Biochemist: What surface does this minibinder cover on the HIT domain of the aprataxin-like protein from Schizosaccharomyces pombe?

The target sequence is: LKVYIESPESYKNVIYYDDDVVLVRDMFPKSKMHLLLMTRDPHLTHVHPLEIMMKHRSLVEKLVSYVQGDLSGLIFDEARNCLSQQLTNEALCNYIKVGFHAGPSMNNLHLHIMTLDHVSPSL

The starting binder is: QPPAEVIRDENGKFRVLGDGKYRSIWINVFGPPPEVFLEEDEDDEELSIEEAEIMIQEFVEIVEELRARQ

Predicted complex (target, then binder):
């Protein structure tokens, strides 16, 4: 994940970046759509998610704000690419989950953005 | 295998039912009201029930605060 933060322009699976964040397709998706939204701040690697929630709440607020705001159109477009072009944004609102994994692991904090496959029309 | 149960207590606080260890916390940020999910995994580093309850509460508060700002 570190390579996406350092050189997002170099990777085709990066679908958005600016100075603060990178949005990338997971290489090993666990749902029909699986995206990672990462901070580009190098000082927040290897931090336990509870510490992030308690000590770095503003970072979580920033990431969620990106998802709900500036990136929402890209996320809905990607969801349609992965599910169906016929789905409206209104229909998609209930098919997308956002979350953190608790495990150590990741060089950088990231938010998972995934489809709820169990509620897909194609169950 | 079954998803953990997340409920609200009589004071509106989130509680996690079960004795498992939880690895991820999920919320629907686009649709009201926020739905909260917990998943179990086999990894060594896991949240305790108490940690999960804290994280769920904070995560939901963030999502609700941001929605109120529009």

Structural biologist: It covers an exposed strand edge and the helical face beside it. The binder's third strand pairs with the backbone of target Val98, Phe100 and Ala102, while its helix lies across target Leu50, Met53 and Val64. All structures and binding changes here are computed predictions, not observations.

Biochemist: What do the binder substitutions S24Q and V29Y do?

Structural biologist: Ser24, in the pairing strand, rests against target His101, and loop residue Val29 meets target Gln68 and Val98. Predicted binding is about the same, so the start remains the parent sequence, the design each candidate builds on. Gln24 hydrogen-bonds to target His101 and Tyr29 reaches target Val67, Phe76 and Ile96. However, binder Phe30 loses Val67 and Ile96, so one ring may simply displace another.

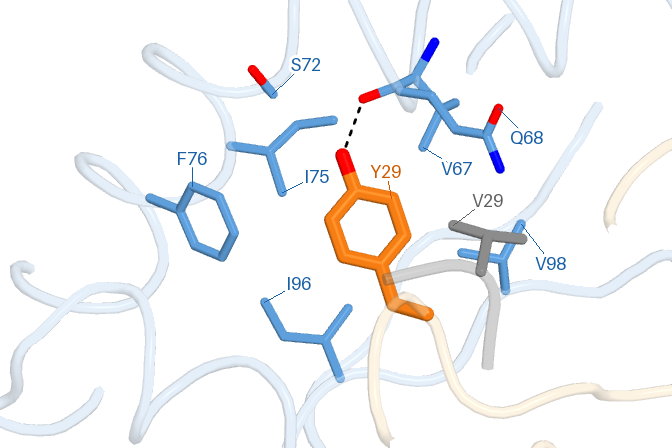
V29Y, with the old side chain gray and the new orange, among blue target residues including Val67, Phe76 and Ile96. The close-ups each come from a single predicted structure, whose polar contacts are dashed; only those that persist from model to model count as bonds in the text.

Biochemist: What about V60I and E65D in the helix?

Structural biologist: Binder Val60 has no lasting target contact, while Glu65 forms a salt bridge with target Arg57 near the like-charged target Glu61. There is no clear predicted change, and neither is kept. Ile60 stays off the interface, and the shorter Asp65 preserves both the attraction and the repulsion, which probably explains the tie.

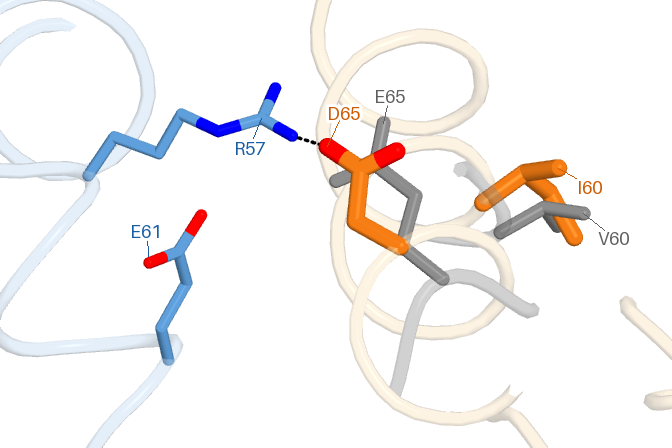
E65D and V60I, with target Arg57 and Glu61.

Biochemist: How does a candidate with W26Y, I27L and G31K fare?

Structural biologist: In the pairing strand, Trp26 covers target Lys97 through Gly99, His112 and Met114, and Ile27 shares a backbone hydrogen bond with target Val98. Loop residue Gly31 only grazes target Cys93. The combination is predicted to boost binding and becomes the parent sequence. Tyr26 gives up target His112 but hydrogen-bonds to His101, Leu27 keeps the pairing, and Lys31 lies against target Cys93 and Asn94. A ring with a hydroxyl may suit this partly polar patch, and lysine offers surface that glycine lacks, but no substitution can be credited alone.

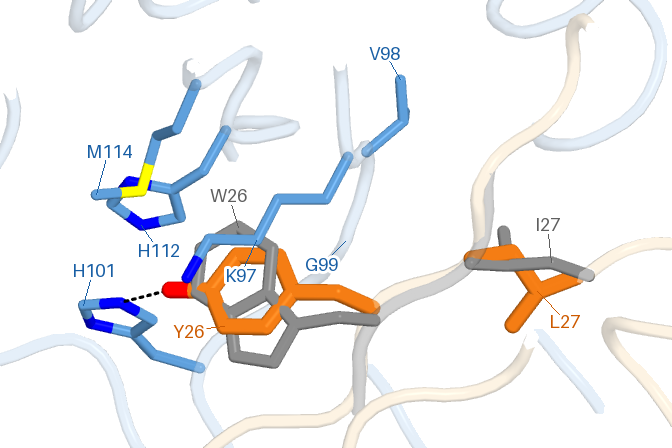
W26Y and I27L, with target Lys97, Val98, His101 and Met114.

Biochemist: And E58L with L66V?

Structural biologist: Both are in the helix, where Glu58 now just brushes target Met53 and Leu66 touches target Glu61 and Val64. The result is a slight predicted gain, and both carry forward. Leu58 settles against Met53, and Val66 adds target Ser65. Leucine plausibly suits a methionine neighbour better than a carboxylate does, though the two effects are not separated.

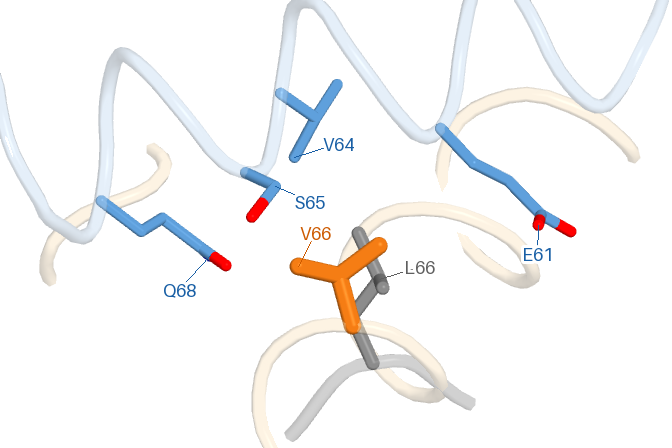
L66V, with target Glu61, Val64, Ser65 and Gln68.

Biochemist: What happens with R23K and L47V?

Structural biologist: Strand residue Arg23 bonds to target Ala102 backbone to backbone, and loop residue Leu47 leans on the same alanine. Predicted binding holds level, so the parent sequence stands. Both contacts survive, probably because one does not use the side chain and the other needs only a modest hydrophobic group.

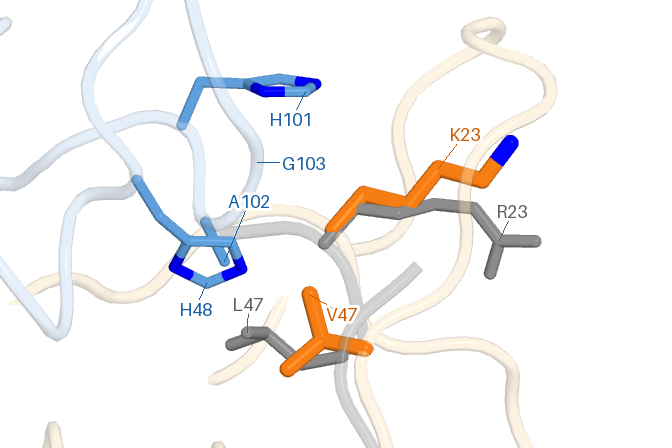
R23K and L47V, with target His48, His101, Ala102 and Gly103.

Biochemist: What about I25T, F37L and L47I?

Structural biologist: Ile25 pairs with the backbone of target Phe100. Phe37, on the fourth strand, touches target Lys97 and Leu116, and Leu47 touches target Ala102. This candidate is a poorer predicted binder and is dropped. Leu37 keeps its partners, but Ile47 shifts to target His48, and both Thr25 and binder Arg23 lose their backbone bonds to the target. Loosened strand pairing is a likely cause, perhaps from placing polar threonine in a hydrophobic setting, although the other substitutions may contribute.

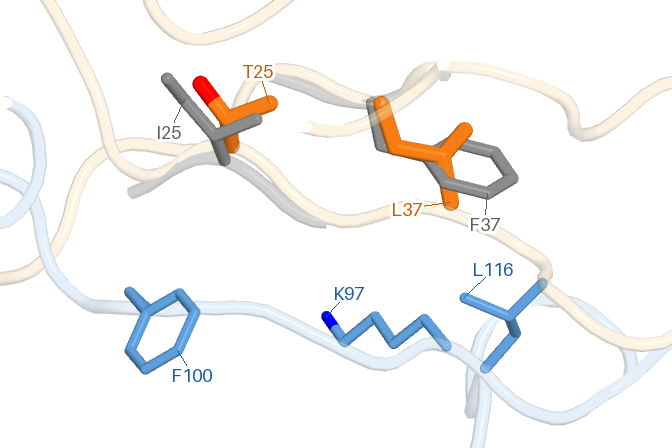
F37L and I25T, with target Lys97, Phe100 and Leu116.

Biochemist: What do P2R and P3Y do near the binder's amino terminus?

Structural biologist: Neither loop proline makes a consistent target contact. With the pair replaced, predicted binding is stronger, and this becomes the parent sequence. Arg2 stays free, while Tyr3 hydrogen-bonds to target Lys97, which loses its salt bridge to binder Glu39. Tyrosine's reach may recruit an idle segment, or removing the prolines may let the backbone adjust.

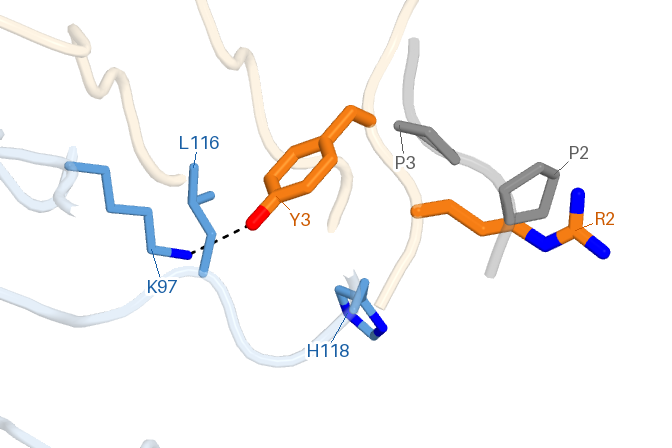
P3Y and P2R, with target Lys97, Leu116 and His118.

Biochemist: And D43E with R67K?

Structural biologist: Loop residue Asp43 has no regular partner on the target, and helix residue Arg67 hydrogen-bonds through its backbone to target Gln68. Predicted binding hardly moves, so neither is adopted. Glu43 remains unengaged and Lys67 keeps the bond, as seems reasonable for swaps that preserve charge.

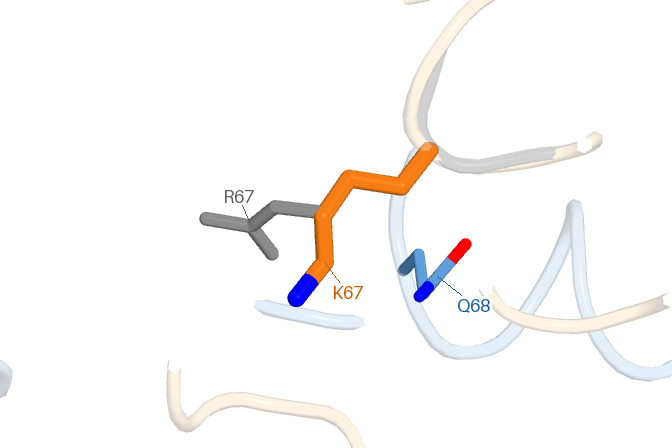
R67K, with target Gln68.

Biochemist: How about R23K with V29I?

Structural biologist: Arg23 pairs with target Ala102, while Val29 touches target Val98 and bonds through its backbone to target Gln68. The prediction is essentially a tie, leaving the parent sequence in place. Those contacts persist, and Ile29 also presses against target Val67 and Gln68. Binder Phe30 loses target Ser72, which may offset the extra packing.

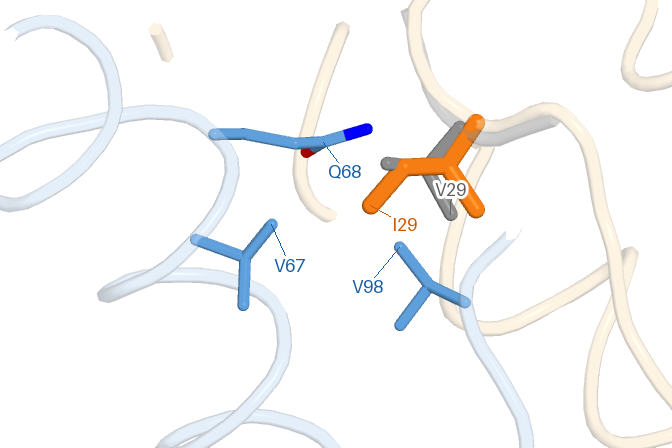
V29I, with target Val67, Gln68 and Val98.

Biochemist: What follows from Y26F and L47V?

Structural biologist: In the current parent sequence, Tyr26 covers target Lys97 through Gly99 and Met114, no longer showing its bond to His101, and Leu47 meets target Ala102. This is a comparable predicted binder and is not kept. Phe26 covers the same patch plus target His112, and Val47 retains Ala102. That suggests the hydroxyl at position 26 is dispensable.

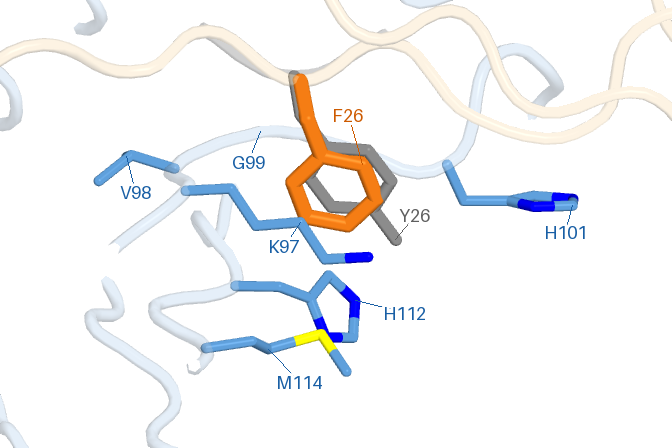
Y26F, with target Lys97, His101, His112 and Met114.

Biochemist: Suppose R23K and V29I come together with F37Y?

Structural biologist: Arg23 pairs with target Ala102, Val29 meets target Gln68 and Val98, and Phe37 rests on target Leu116. No real gain or loss is predicted, so the parent sequence stays. Lys23 keeps its pairing, though near the like-charged target Lys30, and Ile29 again reaches target Val67. Tyr37 still sits on Leu116, where its hydroxyl apparently adds little.

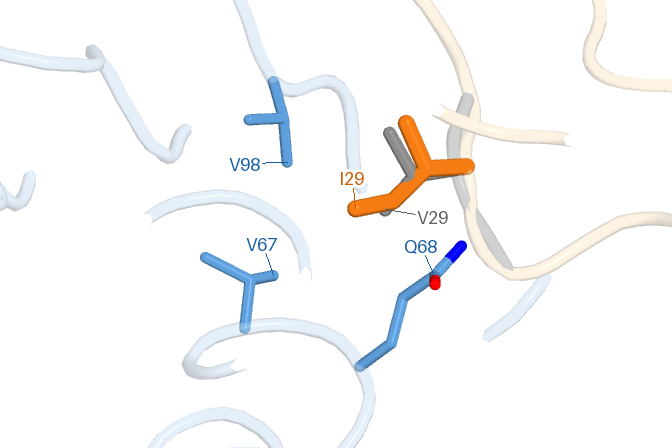
V29I, with target Val67, Gln68 and Val98.

Biochemist: What about I25L and R67N?

Structural biologist: Ile25 and Arg67 use their backbones to bond to target Phe100 and Gln68, respectively. Predicted binding is much as before, and neither carries forward. Leu25 maintains the pairing, and Asn67 also hydrogen-bonds to Gln68. Set beside the threonine candidate, this hints that hydrophobic character matters more than branching at position 25.

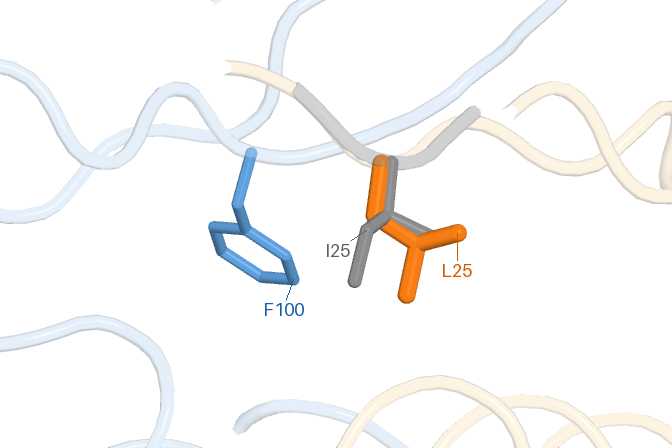
I25L, with target Phe100.

Biochemist: And N28V with V66Y?

Structural biologist: Loop residue Asn28 hydrogen-bonds to the backbone of target Cys93, and Val66 fits against target Glu61, Val64 and Ser65. These are predicted to diminish binding slightly and are set aside. Val28 touches target Asn94 but has no amide to make that bond. Tyr66 moves to target Ser65 and Gln68, and binder Val29 and Arg67 lose their bonds to Gln68. Either the missing amide or the bulky ring could be responsible.

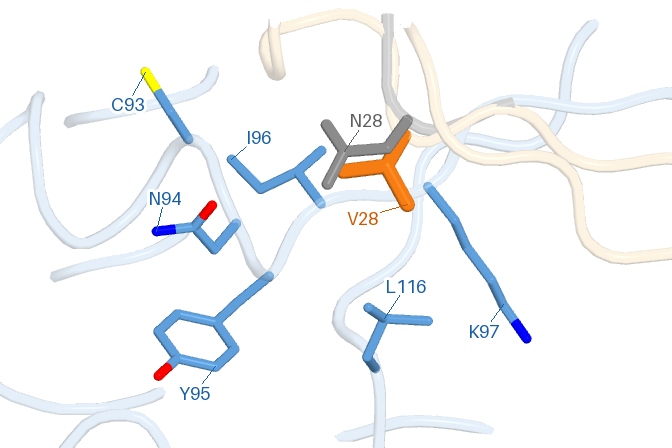
N28V, with target Cys93 through Lys97 and Leu116.

Biochemist: What do R23T and L27M do?

Structural biologist: Arg23 and Leu27 hold the ends of the paired strand, at target Ala102 and Val98. Here predicted binding is weaker, so the parent sequence is retained. Both backbone bonds survive, leaving no local explanation. Farther away, target Lys97 trades binder Tyr3 for Glu39, and binder Phe30 leaves target Ser72, which might reflect a shift in how the binder sits.

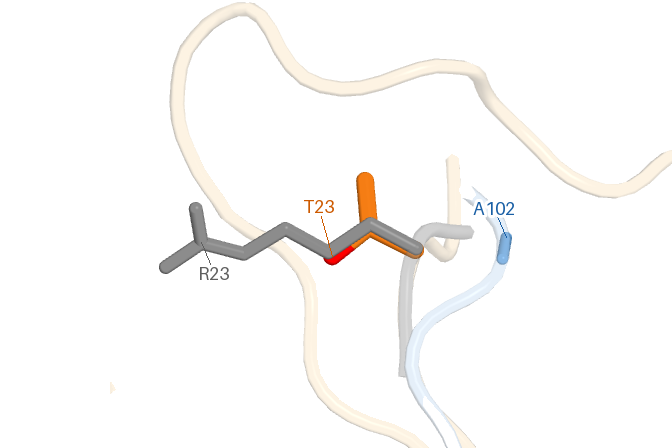
R23T, with target Ala102.

Biochemist: How do Y26V and R67Q fare?

Structural biologist: Tyr26 spans target Lys97 through Gly99 and Met114, and the Arg67 backbone bonds to target Gln68. There is a large predicted loss, and the candidate is discarded. Val26 no longer reaches Met114, and Gln67 scarcely meets Gln68. Since tryptophan, tyrosine and phenylalanine all reach Met114, and position 67 tolerates lysine and asparagine, losing the ring is the likelier cause, though it is not isolated.

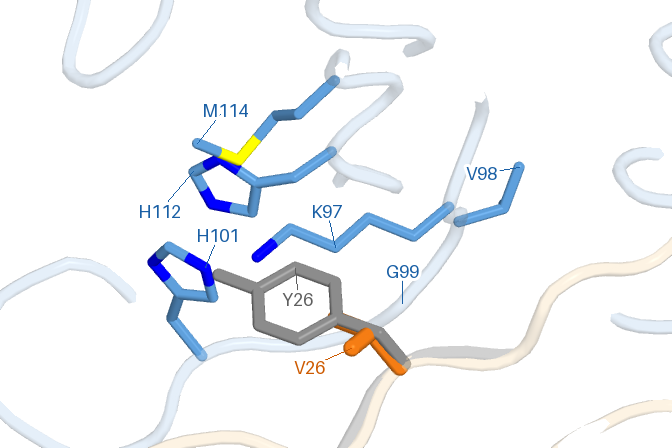
Y26V, with target Lys97, Val98, Gly99 and Met114.

Biochemist: Which design comes out best overall?

Structural biologist: The one carrying P2R, P3Y, W26Y, I27L, G31K, E58L and L66V. It is a far better predicted binder than the start, with moderate confidence in the modelled interface.

Its sequence is: QRYAEVIRDENGKFRVLGDGKYRSIYLNVFKPPPEVFLEEDEDDEELSIEEAEIMIQLFVEIVEEVRARQ

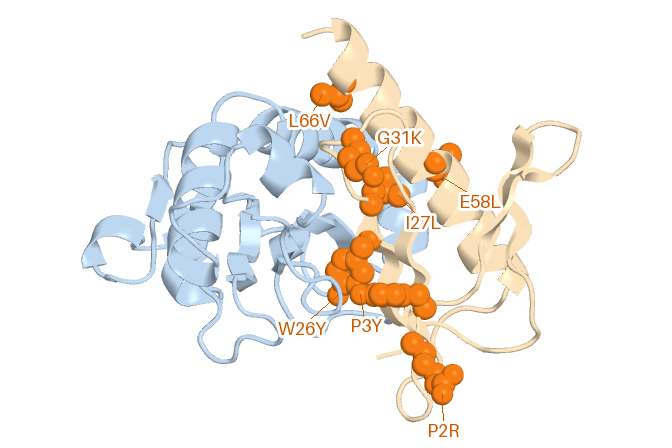
The final complex, with the target pale blue, the binder pale orange and side chains that differ from the start as orange spheres.

Biochemist: So what does this target want from a binder?

Structural biologist: The predictions favor intact backbone pairing from binder positions 23, 25 and 27 to target Ala102, Phe100 and Val98, with isoleucine or leucine at 25 and an aromatic ring at 26. Around that strand, they favor hydrogen-bonding Tyr3 and Asn28, a long Lys31, and Phe30 against target Val67 and Phe76. On the binder helix, hydrophobic Met55, Leu58, Phe59, Ile62 and a compact Val66 cover the target's helical face, while Glu65 pairs with target Arg57. Conservative swaps at 23, 29 and 47 seem to offer little. The predictions argue against a small side chain at 26, a polar one at 25, Thr23 with Met27 and, more mildly, Val28 with Tyr66, though each warning rests on substitutions made in combination.